# Antibody mutations at the interface with intraflagellar transport protein 122 homolog

The target is intraflagellar transport protein 122 homolog from Dreissena polymorpha: MLLCFAVWKCAVSPTGDRLYITDNWHDKLLTLAREGTLLATYTDPALWRPVGLHVTPAGQVLVCGAWSDTVLQVGWKGKSKLATLATREDGVSDPESVYYSSTTSSIIVGQRWDNNILVYRVE

The starting antibody Fv, numbered sequentially along each chain: VH: QVQLVQSGAEVKKPGSSVKVSCKASGGSFDYDAFHWVRQAPGQGLEWIGRIDPDIGKTNYNQKFKGRATITADKSTSTAYMELSSLRSEDTAVYYCARLYRVGGHRRFYWGQGTLVTVSS VL: QIQLTQSPSSLSASVGDRVTITCSASSSSYHFYWYQQKPGKAPKAWIYYATNLESGVPSRFSGSGSGTDYTLTISSLQPEDFATYYCQQENPGGDTFGGGTKVEIK

Predicted complex (target, then binder):
Amino acid sequence: MLLCFAVWKCAVSPTGDRLYITDNWHDKLLTLAREGTLLATYTDPALWRPVGLHVTPAGQVLVCGAWSDTVLQVGWKGKSKLATLATREDGVSDPESVYYSSTTSSIIVGQRWDNNILVYRVE
Amino acid sequence: QVQLVQSGAEVKKPGSSVKVSCKASGGSFDYDAFHWVRQAPGQGLEWIGRIDPDIGKTNYNQKFKGRATITADKSTSTAYMELSSLRSEDTAVYYCARLYRVGGHRRFYWGQGTLVTVSS
Amino acid sequence: QIQLTQSPSSLSASVGDRVTITCSASSSSYHFYWYQQKPGKAPKAWIYYATNLESGVPSRFSGSGSGTDYTLTISSLQPEDFATYYCQQENPGGDTFGGGTKVEIK
């Protein structure tokens, strides 16, 4: 089913009991148990060509939609969107990486075509 | 500064296949999507499909699934569209359009078009 | 698959008139474009991301809208604006085009 040309990213939950994987071929965020059992599949029109993903210390999943120019926050179960954190209107373009800094309460976004990083303060 | 040059006009018989090429110059190669669109005489624009040349993923208009094959050669920046089992109603101008980013915005650049005529 | 309903299919207007063309999507699209096409020519990119004019497009053209409802406006129609205008949406499932609006000068 999955083709070998996709560049997939993965991250582990803080407790190590879940794996999150971006499937850029099918435009999905996959949530797996530690042993590899598929627990959830998340799809969203705002998650187009998903690439970068980051799991916060609180267990929330941040994911980039490279072709939708979005950064989404998905719940730890991998089933629902909690928020749209940044969009094209916020200056996001082709986001490739995302990171949450608890020190600055900020989301840091790396973009494919820009050497600058984007920083968004989170309440 | 993006340029798209398509292969020349073709005359084909019903039941045969045609393969149209689209060579791109300028722009970035990494996320440049290539789209194929056709326009029959006196008709509007009809999307055939696209390819993401970075990962090789294709998407097709359901109308053409099974007859259209879109490929890309990243090393030569060339996209191809092959349409099989040709019928007279496939007579159209076939356009490629390259997606590229300018200032972070997705924009389209179009080729000059390739007339394909299907007649007995 | 998102359907685009473009209205009107044709219109006839005088030089100086304000012209409005609408395009309604059956569901939200992610990227939205307008094209101008003159007879015998390839479509020409006109507006990208619903509101941004391509280089060389006169300022009398504007685009607006988001979600499902989009508009192209010509504030003061000129003879060179005689053409067919197409809308396009782009999303993960594929692209679609509106049926076109032919603008004729009275």
């Amino acid at each position: 089913m999955l083709l070998c040309f996709a560049v997939w990213k993965c991250a582990v939950s803080p407790t190590g009991d879940r794996l999150y994987i971006t499937d850029n071929w099918h435009d999905k965020l996959l949530t797996l148990a530690r042993e590899g059992t598929l627990l959830a599949t998340y799809t969203d029109p705002a998650l187009w060509r998903p690439v970068g993903l980051h799991v916060t210390p609180a267990g929330q999943v941040l994911v980039c939609g490279a072709w939708s120019d979005t950064v989404l926050q998905v719940g730890w179960k991998g089933k629902s969107k909690l928020a749209t954190l940044a969009t094209r209107e916020d200056g996001v373009s082709d986001p490739e990486s995302v990171y949450y800094s608890s020190t600055t309460s900020s989301i840091i976004v790396g973009q494919r075509w820009d050497n600058n990083i984007l920083v968004y303060r989170v309440e | 500064q993006v340029q798209l040059v398509q292969s020349g006009a073709e005359v084909k018989k019903p039941g045969s296949s045609v393969k149209v090429s689209c060579k791109a110059s300028g722009g970035s190669f990494d996320y440049d999507a290539f789209h194929w669109v056709r326009q029959a005489p006196g008709q509007g624009l009809e999307w055939i499909g696209r390819i993401d040349p970075d990962i090789g993923k294709t998407n097709y208009n359901q109308k053409f699934k099974g007859r259209a094959t879109i490929t890309a050669d990243k090393s030569t920046s060339t996209a191809y569209m092959e349409l099989s089992s040709l019928r007279s109603e496939d007579t159209a101008v076939y356009y490629c359009a390259r997606l590229y980013r300018v200032g972070g915005h997705r924009r389209f650049y179009w080729g000059q078009g390739t007339l394909v005529t299907v007649s007995s | 698959q998102i359907q685009l309903t473009q209205s009107p299919s044709s219109l006839s207007a005088s030089v100086g008139d304000r012209v409005t063309i609408t395009c309604s999507a059956s569901s939200s699209s992610y990227h939205f474009y307008w094209y101008q096409q003159k007879p015998g020519k390839a479509p020409k990119a006109w507006i990208y991301y619903a509101t941004n004019l391509e280089s060389g497009v006169p300022s009398r053209f504007s685009g607006s809208g988001s979600g499902t409802d989009y508009t192209l406006t010509i504030s003061s129609l000129q003879p060179e604006d005689f053409a067919t205008y197409y809308c396009q949406q782009e999303n993960p499932g594929g692209d679609t085009f509106g049926g076109g609006t032919k603008v004729e000068i009275k």

Every structure here, and every gain, loss or lack of change, is a computed estimate rather than a measurement.

## The heavy-chain loops and CDR-L3

Heavy Lys57 in CDR-H2 forms a salt bridge with target Asp27, lies against target Trp25 and hydrogen bonds to its backbone. What happens on mutating Lys57 to Asn?

Computed binding goes down sharply, and the mutant cannot be placed reliably on the target. A short, neutral amide probably replaces neither the reach nor the charge of lysine. The starting design remains the template, the best design so far, on which each mutant is built.

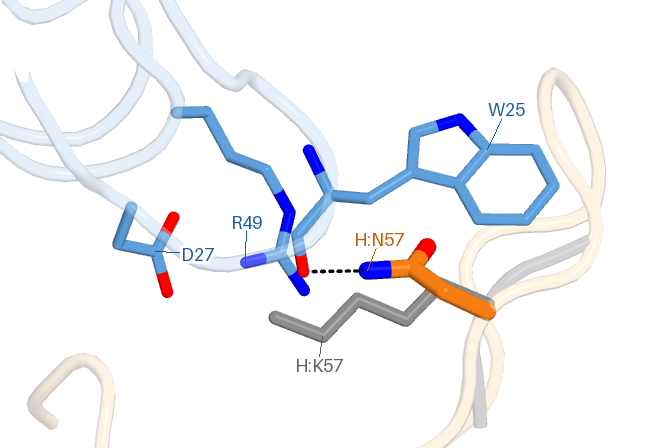
Heavy Lys57 to Asn, with the old side chain gray, the new one orange, and target Trp25, Asp27 and Arg49 blue. Each close-up shows one of several predicted models, with close polar atoms joined by dashes; only those that persist from model to model count as bonds in the text.

Heavy Arg101 in CDR-H3 pairs with target Asp69 and Asp94, touches target Trp113 and hydrogen bonds to the target's Ala66 backbone. Light Asn91 in CDR-L3 only grazes target Trp48. How does heavy Arg101 to Tyr fare alongside light Asn91 to Tyr?

The pair is predicted to be neutral and is not kept. Heavy Tyr101 rests against target Asp94 and Trp113, and light Tyr91 against target Pro45. Aromatic packing may offset the lost salt bridges, but the two effects cannot be separated.

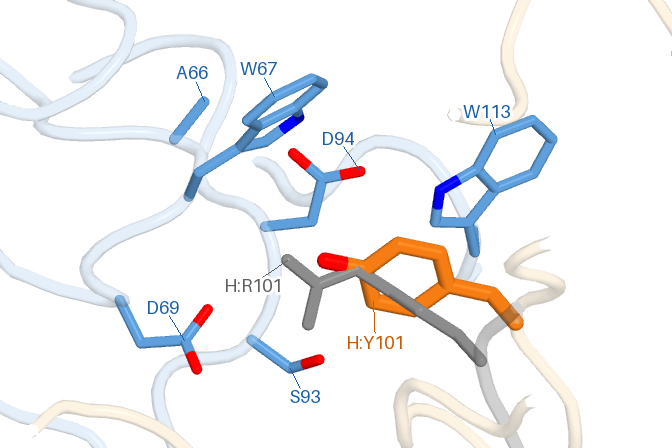
Heavy Arg101 to Tyr, with target Ala66, Asp69, Asp94 and Trp113.

In CDR-H2, heavy Asp52 and Asp54 both pair with target Arg49, and Asp52 also touches target Trp67. What if both are lengthened, Asp52 to Glu and Asp54 to Glu?

The result is a predicted gain, and this mutant becomes the template. Those contacts persist, heavy Glu54 also reaches target Arg112, and heavy His105 engages target Arg88, although some backbone hydrogen bonds disappear elsewhere. Longer acids plausibly fit this basic patch better, though neither mutation can take the credit from this comparison.

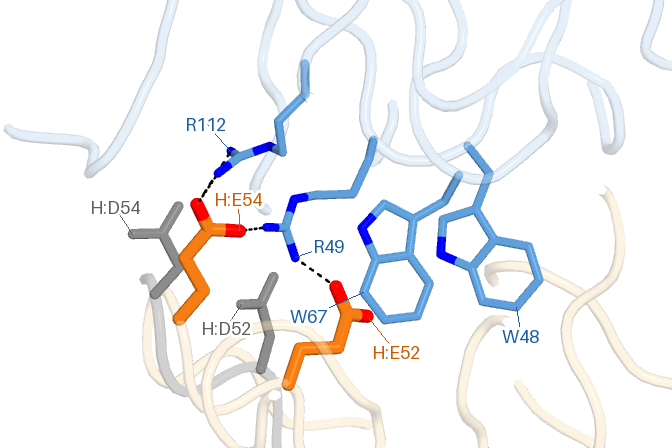
Heavy Asp52 to Glu and Asp54 to Glu, with target Arg49, Trp67 and Arg112.

Heavy Lys57 still contacts target Trp25 and Asp27, and now hydrogen bonds to the target's Asn24 backbone. What does Lys57 to Phe do?

It is strongly disfavored by the calculation, which finds no dependable bound arrangement. A ring might stack on tryptophan, but it offers neither a charge nor a hydrogen bond donor, and those probably matter here.

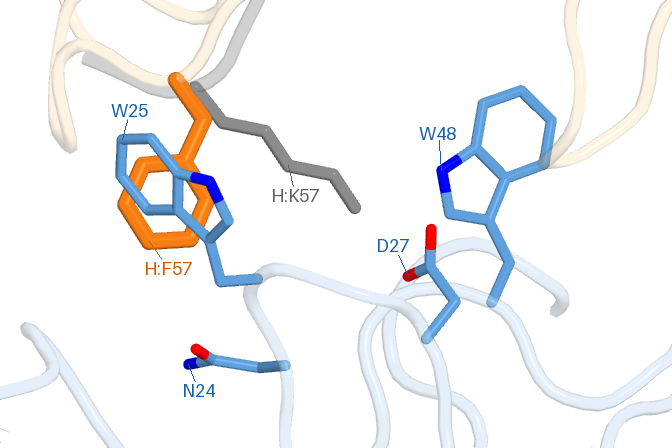
Heavy Lys57 to Phe, overlaid on the template's pose, with target Asn24, Trp25 and Asp27.

Heavy Ala33 in CDR-H1 sits against target Trp67. What follows when Ala33 to Val accompanies heavy Lys57 to Asn, replacing that same lysine beside target Trp25 and Asp27?

A large predicted loss follows, and the template stands. Heavy Val33 still meets target Trp67, but heavy Asn57 scarcely reaches target Trp25, the antibody shifts, and heavy Glu54 loses its salt bridges. The missing lysine is the likely cause, although the valine is never tested alone.

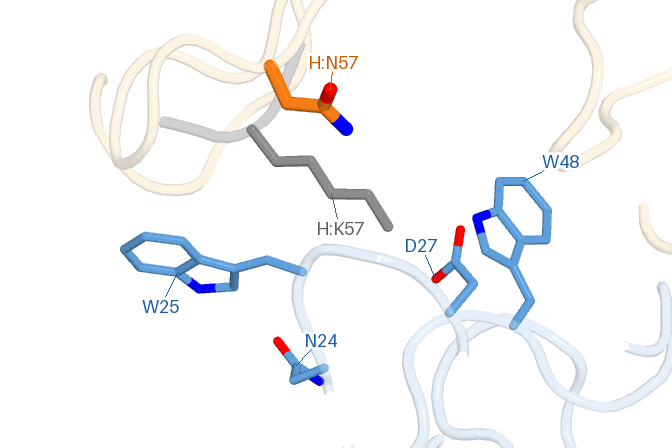
Heavy Lys57 to Asn, with target Asn24, Trp25 and Asp27.

## Around target Pro45 and Trp48

Light Pro92 in CDR-L3 lies against target Trp48. Does Pro92 to Ile change anything?

Computed binding hardly moves, so proline stays. Light Ile92 touches target Asp27 as well as Trp48, while heavy His105 stops packing against target Arg88. Either nonpolar side chain seems adequate beside the tryptophan.

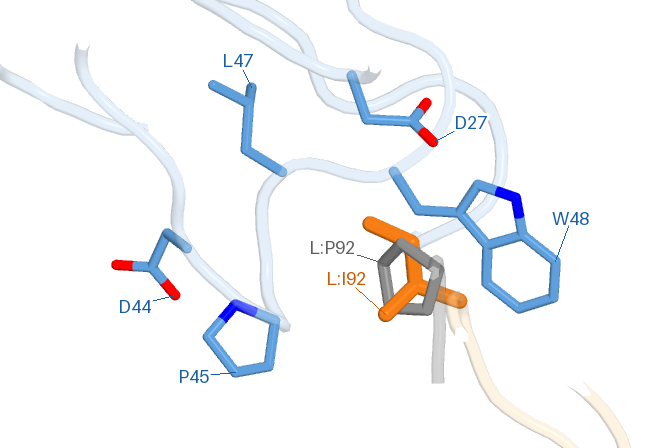
Light Pro92 to Ile, with target Asp27, Pro45 and Trp48.

Heavy Gly56 brushes target Trp25, and light Asn91 brushes target Pro45 and Trp48. What comes of making both acidic, Gly56 to Glu and Asn91 to Asp?

The calculation is indifferent, and neither is carried forward. Both acids remain at the fringe, where water can probably surround their charges. Heavy Arg106 gains a salt bridge with target Asp94, without evident net benefit.

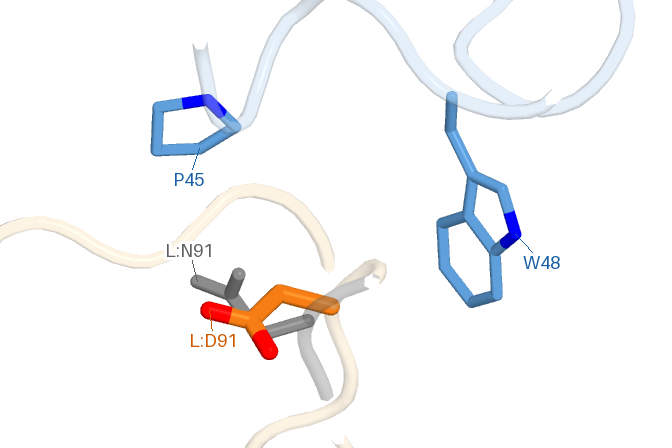
Light Asn91 to Asp, with target Pro45 and Trp48.

Light Tyr30 in CDR-L1 covers target Pro45, Ala46 and Ser68, and hydrogen bonds to that serine's backbone. How does Tyr30 to Pro compare?

It is predicted to be beneficial and joins the template. Light Pro30 still touches target Pro45 and Ser68. Hydrogen bonds return between light His31 and target Trp67 and between heavy Gly104 and target Ser93. Heavy Arg106 pairs with target Asp94, while heavy Arg101 releases target Asp69. A compact, rigid residue may let the surrounding loops settle better.

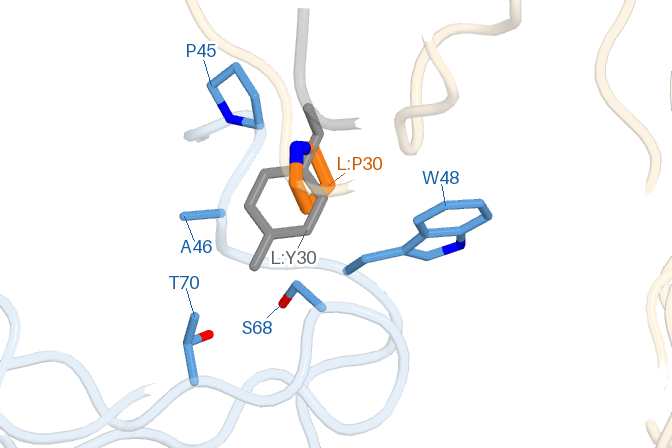
Light Tyr30 to Pro, with target Pro45, Ala46 and Ser68.

Light Glu90 in CDR-L3 presses against target Trp48. What is the effect of Glu90 to Ser?

Computed binding goes up, and the template takes the serine. Light Ser90 has little contact with target Trp48, which now hydrogen bonds to heavy Glu52, while heavy Arg101 packs and pairs with target Asp94. Removing a larger, charged neighbor may free the tryptophan for a more suitable partner.

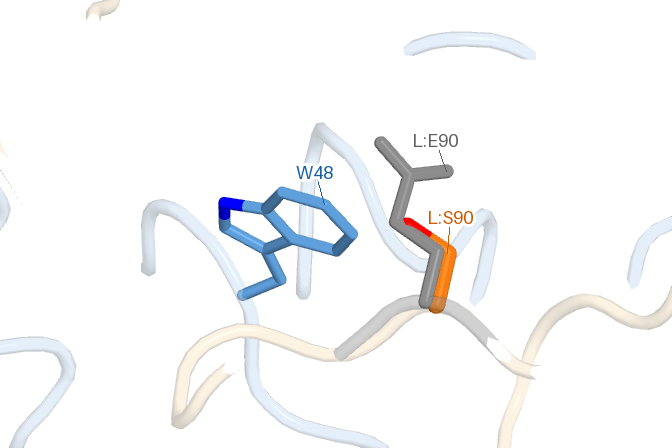
Light Glu90 to Ser, with target Trp48.

## CDR-H2 at target Arg49

Heavy Glu52 now hydrogen bonds to target Trp48, pairs with target Arg49 and leans on target Trp67. What if its charge is reversed, Glu52 to Arg?

This brings a predicted loss, so glutamate stays. Heavy Arg52 finds hydrogen bonds to target Asn24 but puts a positive charge beside target Arg49. The salt bridges from heavy Glu54 to target Arg112 and from heavy Lys57 to target Asp27 vanish, suggesting that repulsion unsettles the loop.

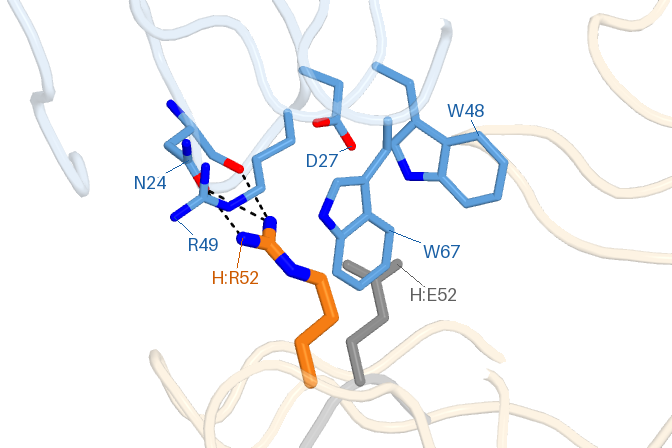
Heavy Glu52 to Arg, with target Asn24, Trp48, Arg49 and Trp67.

And what if the same residue keeps its charge but is shortened, heavy Glu52 to Asp?

The mutation is predicted to be strongly deleterious and is dropped. Heavy Asp52 retains target Arg49 and Trp67 but lacks the hydrogen bond to target Trp48, and some light-chain packing against target Pro45 disappears. In this template, the extra methylene apparently lets one acid serve both the arginine and the indole NH.

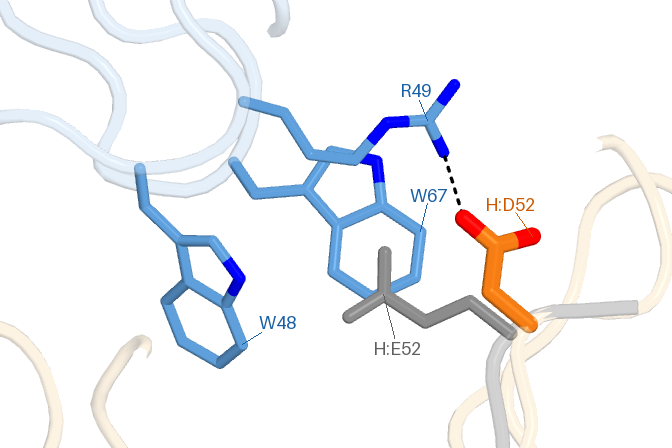
Heavy Glu52 to Asp, with target Trp48, Arg49 and Trp67.

## Around target Trp67, Arg88 and Trp48

Light His31 in CDR-L1 hydrogen bonds to the target's Trp67 backbone and touches target Ser68. Where does His31 to Leu lead?

There is no appreciable predicted change, and histidine is retained. Light Leu31 settles against target Trp48, and the backbone of light Pro30 bonds to target Arg88 as heavy His105 lets go of it. The new contacts seem to balance the old.

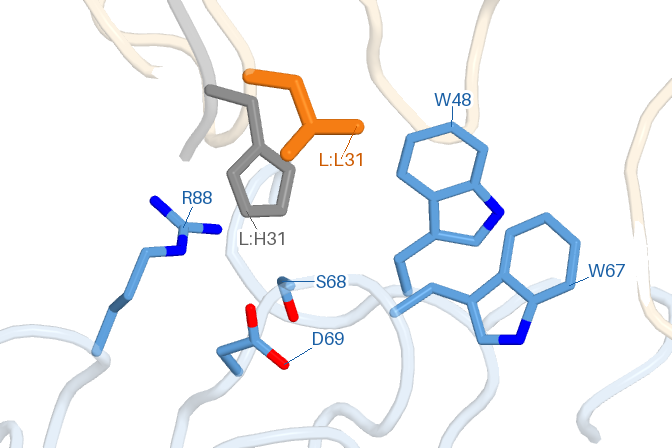
Light His31 to Leu, with target Trp48, Trp67, Ser68 and Arg88.

Light Tyr49 in CDR-L2 lies against target Arg88. What about a larger ring, Tyr49 to Trp?

Computed binding goes down steeply, leaving the template unchanged. Light Trp49 still meets target Arg88, while packing is lost between heavy Arg101 and target Asp94 and between light Asn91 and target Pro45. These modest changes do not explain so large an effect.

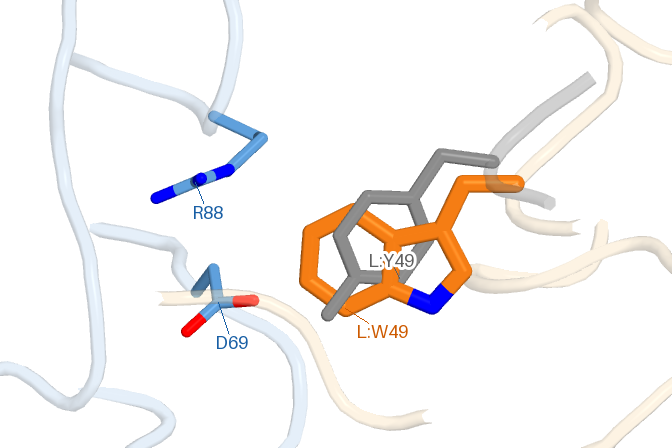
Light Tyr49 to Trp, with target Asp69 and Arg88.

Heavy Glu52 engages target Trp48, Arg49 and Trp67, while light Pro92 now touches target Asp27, Pro45 and Trp48. How do heavy Glu52 to Phe and light Pro92 to Ser behave together?

The predicted loss is large, and neither is kept. Heavy Phe52 packs against both target tryptophans but has no salt bridge or hydrogen bond. Light Ser92 preserves proline's contacts and adds hydrogen bonds to the target backbone at Asp44 and Pro45, which apparently cannot compensate.

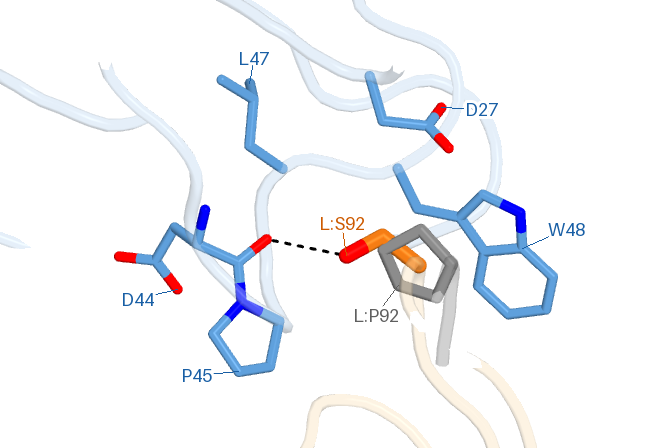
Light Pro92 to Ser, with target Asp27, Asp44, Pro45 and Trp48.

What, then, does heavy Glu52 to Phe do alone, among those same target residues?

It is disfavored by the calculation, though less severely, and the template holds. The ring again meets target Trp48 and Trp67, probably a poor exchange for glutamate's polar bonds. The comparison suggests that light Ser92 adds a cost in the double mutant, perhaps by loosening its loop.

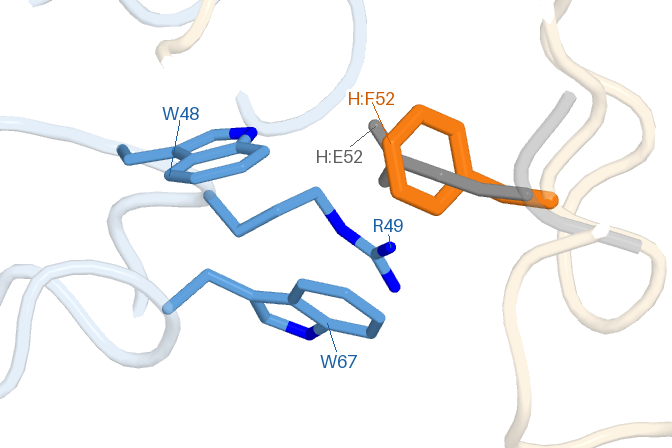
Heavy Glu52 to Phe, with target Trp48, Arg49 and Trp67.

## The whole interface

The best design combines heavy Asp52 to Glu and Asp54 to Glu with light Tyr30 to Pro and Glu90 to Ser. It shows a large predicted gain over the start, with a confidently modelled interface.

Its sequence is: VH: QVQLVQSGAEVKKPGSSVKVSCKASGGSFDYDAFHWVRQAPGQGLEWIGRIEPEIGKTNYNQKFKGRATITADKSTSTAYMELSSLRSEDTAVYYCARLYRVGGHRRFYWGQGTLVTVSS VL: QIQLTQSPSSLSASVGDRVTITCSASSSSPHFYWYQQKPGKAPKAWIYYATNLESGVPSRFSGSGSGTDYTLTISSLQPEDFATYYCQQSNPGGDTFGGGTKVEIK

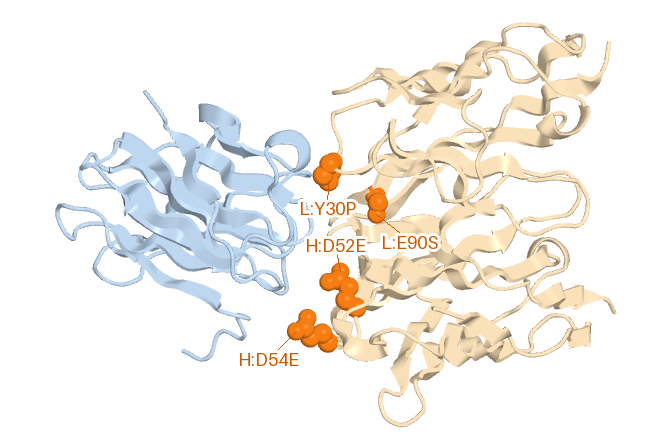
The final complex, with the target pale blue, the antibody pale orange and side chains that differ from the start as orange spheres.

The predictions favor a CDR-H2 that matches the target in both charge and reach. Heavy position 52 prefers glutamate beside target Trp48, Arg49 and Trp67, and heavy position 57 prefers lysine beside target Trp25 and Asp27. Heavy Glu54 spans target Arg49 and Arg112, though its own contribution is not isolated. In CDR-H3, heavy Arg101 and Arg106 pair with target Asp94, but neither is shown to be indispensable.

On the light chain, the predictions favor compact Pro30, small uncharged Ser90, and Tyr49 against target Arg88. Light positions 31 and 92 tolerate leucine and isoleucine respectively, and light 91 appears permissive in double mutants. The changes to avoid, by these estimates, are a shorter acid, a positive charge or a ring at heavy 52, loss of the lysine at heavy 57, tryptophan at light 49 and possibly serine at light 92.